Scientist: The target is a TusA family sulfurtransferase from a Deltaproteobacteria bacterium: MHRLRAGHRDDLRARVTPPLELDLRGVKCPLSWAKAKVRLEALPRGAELDLLLDDPQAVRDIPRAAEAAGHHVVAVAHETERWRIRIEA

The starting nanobody is: QVQLVESGGGLVQPGGSLRLSCAASGSISSFLLRGWYRQAPGKQRELVAHITSRGKTNYADSVKGRFTISRDNAKNTVYLQMNSLKPEDTAVYYCNEARYFDEDTARPLGGIYQSWGQGTQVTVSS

Folding the sequences together gives this model.
Amino acid sequence: MHRLRAGHRDDLRARVTPPLELDLRGVKCPLSWAKAKVRLEALPRGAELDLLLDDPQAVRDIPRAAEAAGHHVVAVAHETERWRIRIEA
Amino acid sequence: QVQLVESGGGLVQPGGSLRLSCAASGSISSFLLRGWYRQAPGKQRELVAHITSRGKTNYADSVKGRFTISRDNAKNTVYLQMNSLKPEDTAVYYCNEARYFDEDTARPLGGIYQSWGQGTQVTVSS
Repeated sequence: MHRLRAGHRDDLRARVTPPLELDLRGVKCPLSWAKAKVRLEALPRGAELDLLLDDPQAVRDIPRAAEAAGHHVVAVAHETERWRIRIEA
Repeated sequence: QVQLVESGGGLVQPGGSLRLSCAASGSISSFLLRGWYRQAPGKQRELVAHITSRGKTNYADSVKGRFTISRDNAKNTVYLQMNSLKPEDTAVYYCNEARYFDEDTARPLGGIYQSWGQGTQVTVSS
């Protein structure tokens, strides 16, 4: 059983640098979206979640699915050996 | 919705310097690709520089060594320091933000997920 740790309180003068992360590397669609959706639904509105991904199909499809579910995709970034999608619940 | 507001444009002599600023407001995140483009009369808009939140940069060849992009994440502001200005740098400079990008190369990955400021005029003339 995995429980997201609550992030630090927002500092209006500086953003908290460690957002909540969900590591989905090694997980394929559609299971990766199913896991992300459950985590997003458990977060308060305005909270941010970073998804770490290595499945190209998930990187393509999850942004659309998240927007359709009423969340906001903040950014999709390619990083060394992974993708990071930041979503605001 | 993000709003991008440029400042710092103006008239300067060749060899002079200017510093442009771009403040972001609205849905605020430091985790975005930010940058500058420019458009001279009769020309297509072209990249000047991009910067990621982690400080990776990408410059157009025509400005390397003369222009420096930087960002202050606490202020959600991006700067363009322009040194050794030439008449061919005369253009409207647009602040830009992209939600889809490659962190390692500081390049956007799509056009429809970008936001633009309204532009600030830079004129380099005797």

Colleague: All structures and binding changes here are computed predictions, not laboratory measurements.

Scientist: Numbering each chain sequentially, what do the binder substitutions R99L and F101Y do together?

Colleague: Both sit in CDR3. R99 forms a salt bridge with target E67 and hydrogen-bonds to the V73 and V76 backbones. F101 pairs its backbone with target V76 and H78 and rests against A77. The modelled interaction gets much weaker. No reliable pose emerges, and neither substitution can be singled out.

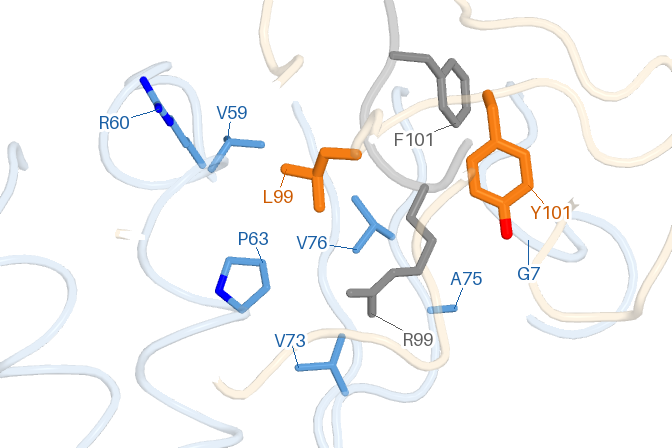
R99L and F101Y near target V73, A75 and V76, with old side chains gray, new ones orange and target residues blue. In every panel, a dashed line is a polar contact in that particular model; the discussion ignores those that don't recur across predictions.

Scientist: What about R99L with L32G, where the CDR1 leucine grazes target V74 and A75?

Colleague: That is predicted to be very harmful. G32 only brushes target A75, and L99 keeps the V76 backbone bond but loses E67 and V73. Binder S29 gains a hydrogen bond to target E48, apparently too little to compensate.

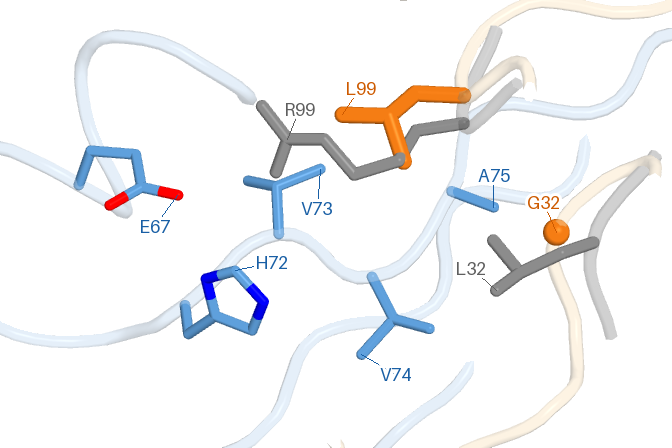
R99L and L32G with target E67, V73, V74 and A75.

Scientist: In CDR1, F31 lies against target A75, A77, R84 and R86. In CDR3, D102 touches and hydrogen-bonds to target H78. How do F31K and D102N fare?

Colleague: They are computed to be strongly unfavorable. N102 keeps only the hydrogen bond. K31 contacts target V74 and R86 and forms a salt bridge with E48, while binder I28 also reaches V74. Losing the ring and placing a positive charge beside target R86 may both contribute.

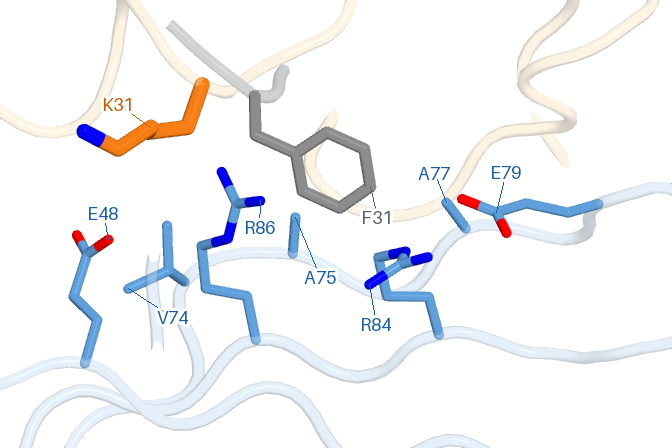
F31K among target E48, V74, R84 and R86.

Scientist: And D102N with F101L, changing both of these partners of target H78?

Colleague: The modelled interaction becomes far weaker. Without a dependable pose, contacts cannot explain why.

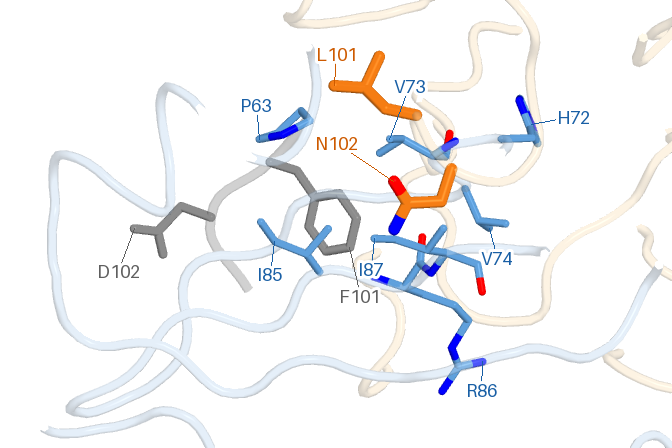
F101L and D102N overlaid on the working design's pose, with target H72, V73 and V74.

Scientist: Suppose the ring lying against target A75, A77, R84 and R86 gains a hydroxyl, through F31Y?

Colleague: It is predicted to be harmful. Y31 keeps those contacts and adds a hydrogen bond to target E79. Perhaps that bond doesn't repay the cost of stripping water from the polar groups.

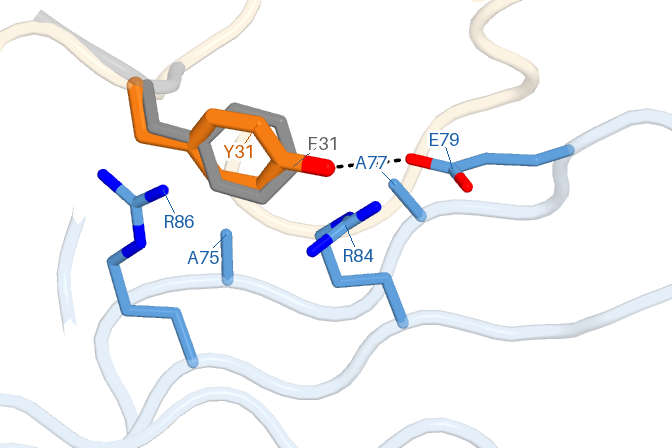
F31Y with target A75, A77, E79, R84 and R86.

Scientist: L109 in CDR3 leans on target W83. What does L109V do?

Colleague: The modelled interaction gets weaker. V109 has no lasting target contact, probably because valine is too short to reach the tryptophan.

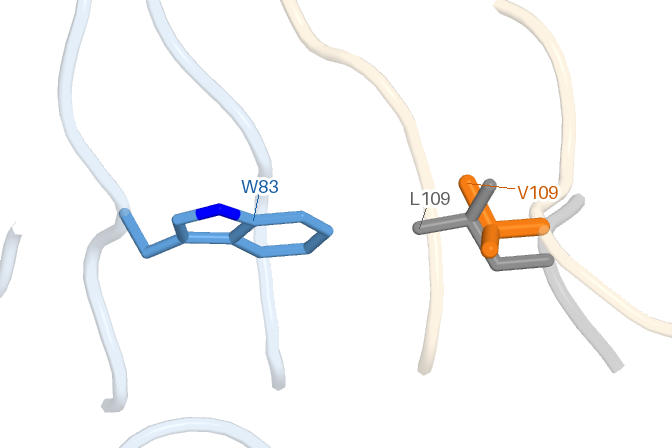
L109V beside target W83.

Scientist: Y100 in CDR3 touches target V76. What if Y100F joins D102N, next to target H78?

Colleague: The variant is computed to be unfavorable. F100 touches target V76 and W83, while N102 keeps its hydrogen bond to H78 but no longer nestles against it. Either the missing hydroxyl or the lost aspartate could be responsible.

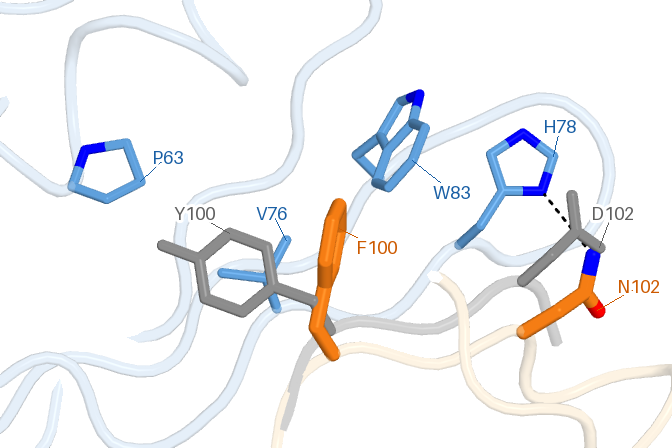
Y100F and D102N with target V76, H78 and W83.

Scientist: How about R99Y and F101L, both at residues whose backbones pair with target V76?

Colleague: Together they are predicted to be very harmful. The binder's placement becomes uncertain, leaving the cause unresolved.

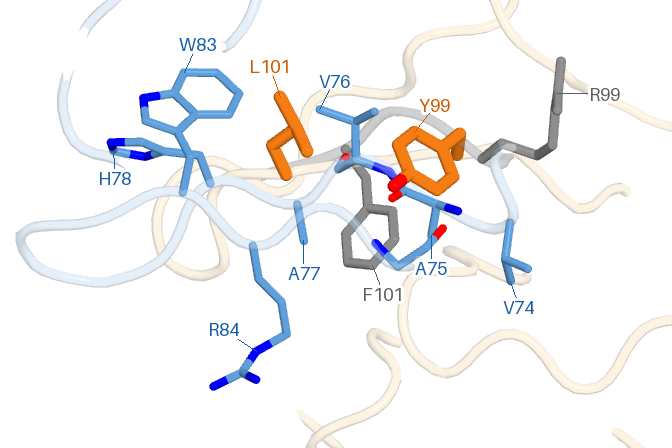
R99Y and F101L overlaid on the working design's pose, along target V74 to H78.

Scientist: R99E reverses the charge facing target E67. What happens?

Colleague: The modelled interaction weakens sharply. There is no trustworthy pose, but replacing a salt bridge with repulsion between acids is a plausible cause.

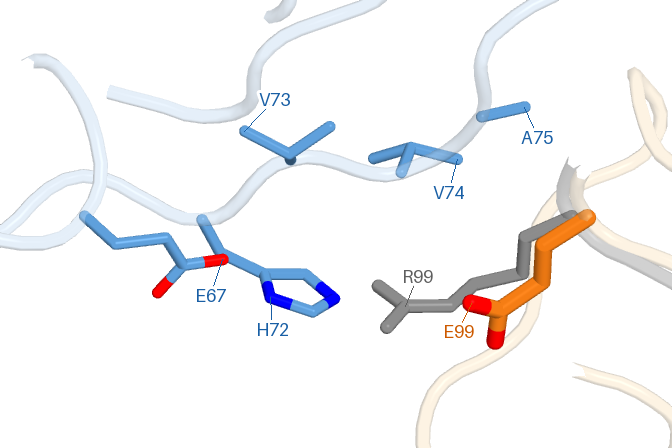
R99E with target E67, H72 and V73.

Scientist: And F101Y alone, at the residue resting on target A77?

Colleague: It is computed to be unfavorable. Y101 retains that contact and the backbone bonds to target V76 and H78, so the contacts don't explain the loss.

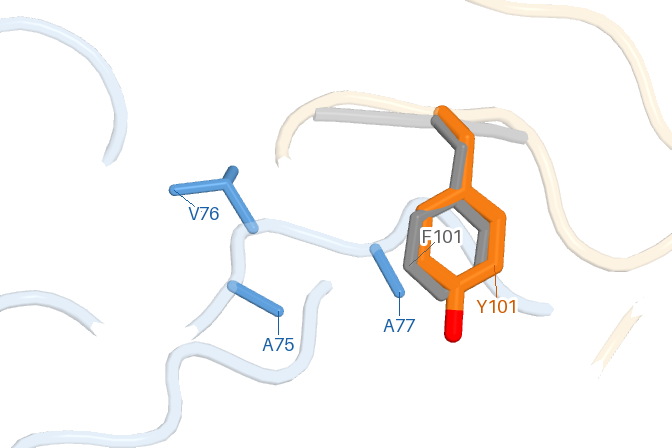
F101Y beside target A75, V76 and A77.

Scientist: What does F101R do at that same spot?

Colleague: Arginine is predicted to be very harmful, and yields no reliable pose. A flexible, charged side chain may suit the small nonpolar surface of target A77 poorly.

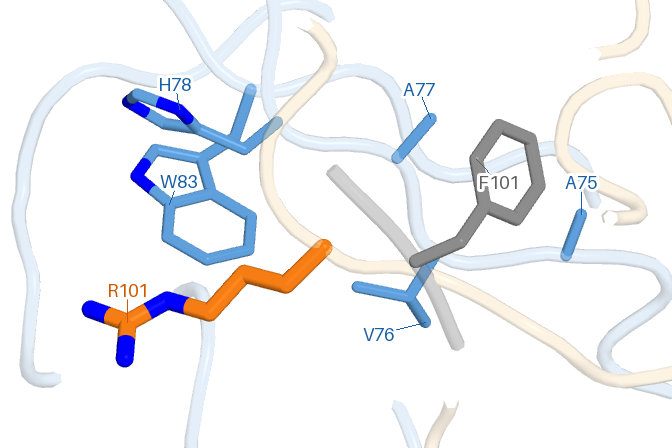
F101R overlaid on the working design's pose, with target V76, A77 and H78.

Scientist: Y113 in CDR3 has no consistent target contact. What about Y113F with R99L, at the partner of target E67?

Colleague: The modelled interaction is much weaker. The pose is uncertain, and the pair reveals little about Y113F itself.

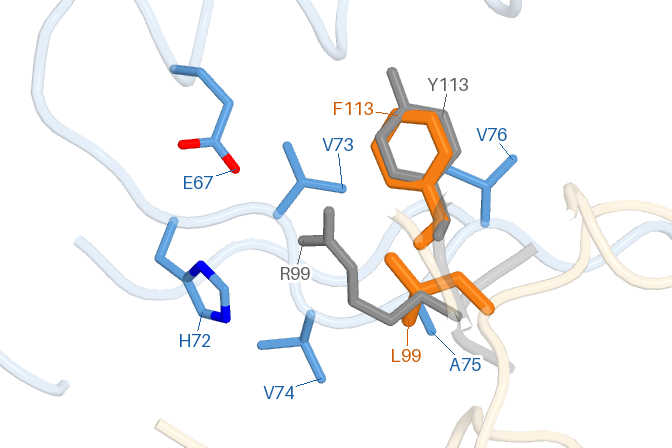
R99L and Y113F overlaid on the working design's pose, with target E67, V73 and V76.

Scientist: Then what does R99L do by itself?

Colleague: It is computed to be strongly unfavorable. The binder shifts, and L99 settles against target V74 and A75, keeping the V76 backbone bond but losing the bonds to E67 and V73. Nonpolar contact apparently cannot replace arginine's polar reach. This substitution alone could account for the earlier losses in variants containing it.

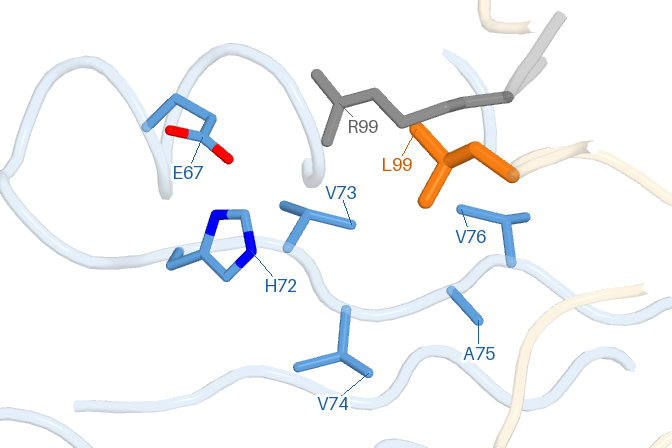
R99L with target E67 and V73 to V76.

Scientist: What about L32N, at the leucine that only skims target V74 and A75?

Colleague: The modelled interaction gets stronger, and this becomes the working design. N32 makes no persistent target contact. The pose shifts, with binder R99 gaining contact with target A75 and losing its V73 hydrogen bond. The benefit may be indirect, through how the loops sit.

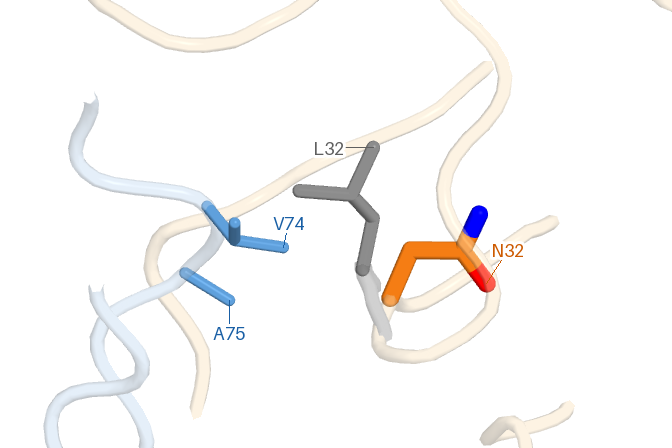
L32N near target V74 and A75.

Scientist: In this working design, CDR3's D104 touches target E79 and hydrogen-bonds to T80, while binder F31 still covers target A75, A77, R84 and R86. How do F31V and D104H fare?

Colleague: They are predicted to be very harmful. V31 reaches only target A75 and R86. H104 keeps the hydrogen bonds and rests on target T80, but loses E79. Valine's smaller surface is a plausible cause, though histidine may contribute.

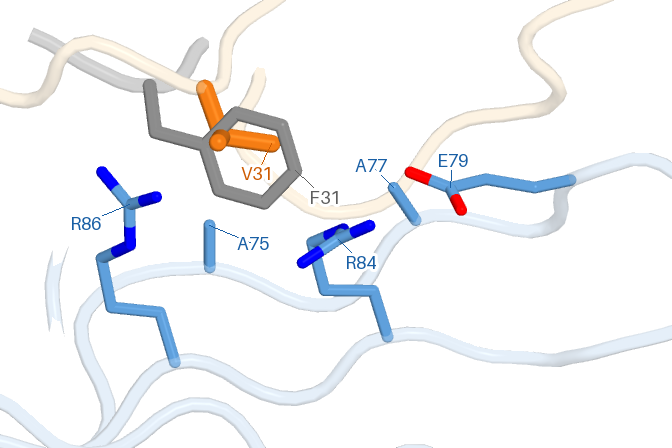
F31V with target A75, A77, R84 and R86.

Scientist: I28 in CDR1 has no stable target contact, and binder Y100 now touches target V76 and W83. What about I28T with Y100M?

Colleague: The pair is computed to be favorable, and both join the working design. T28 still makes no regular contact, M100 touches only target V76, and binder R99 regains its bond to the target's V73 backbone. That recovery may help, but neither substitution can be credited alone.

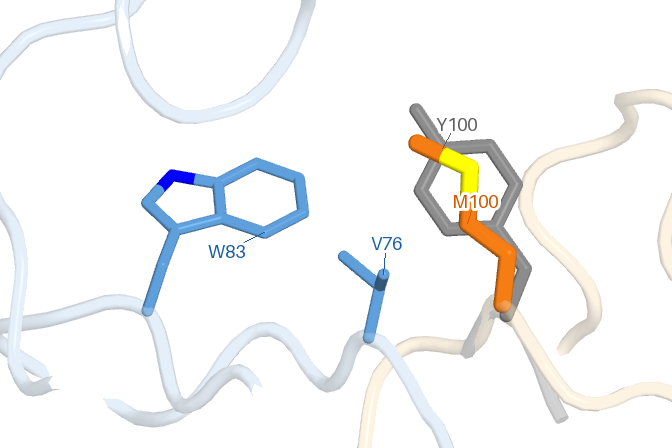
Y100M with target V76 and W83.

Scientist: Which design comes out best overall?

Colleague: The one carrying I28T, L32N and Y100M. Its interface is confidently predicted, and its modelled interaction is far stronger than the starting design's: QVQLVESGGGLVQPGGSLRLSCAASGSTSSFNLRGWYRQAPGKQRELVAHITSRGKTNYADSVKGRFTISRDNAKNTVYLQMNSLKPEDTAVYYCNEARMFDEDTARPLGGIYQSWGQGTQVTVSS

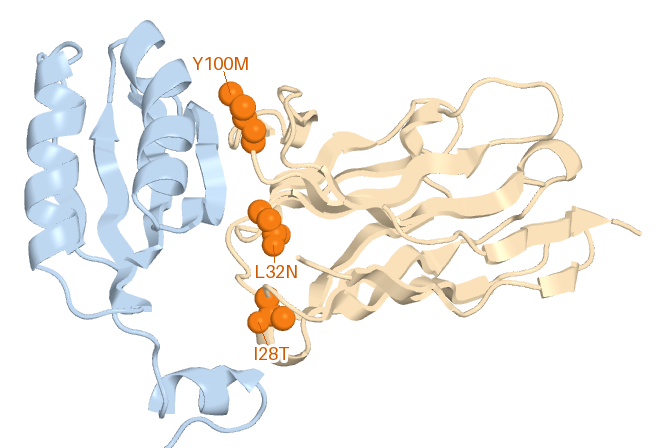
The final complex, with the target pale blue, the binder pale orange and the I28T, L32N and Y100M side chains as orange spheres.

Scientist: So what does this target want from a binder?

Colleague: The predictions favor a CDR3 that pairs its backbone with a target strand, through binder R99, F101 and E103 against target V76 and H78. Side chains still matter there. Position 99 prefers arginine, which in the final model contacts target V73 and A75, although the starting E67 salt bridge is no longer seen. Position 101 prefers phenylalanine.

They also favor phenylalanine at binder 31, spanning target A75, A77, R84 and R86, and leucine at binder 109, long enough to reach target W83. Binder D102 and D104 hold target H78 and T80, and binder R54 forms a salt bridge with target E79, though no variant isolates these three. Asparagine is favored at binder 32, as is threonine at 28 together with methionine at 100.

The predictions argue against leucine or glutamate at binder 99, arginine at 101, tyrosine at 31 or 101, and shortening 109 to valine. An added hydrogen bond or salt bridge does not by itself ensure a stronger modelled interaction.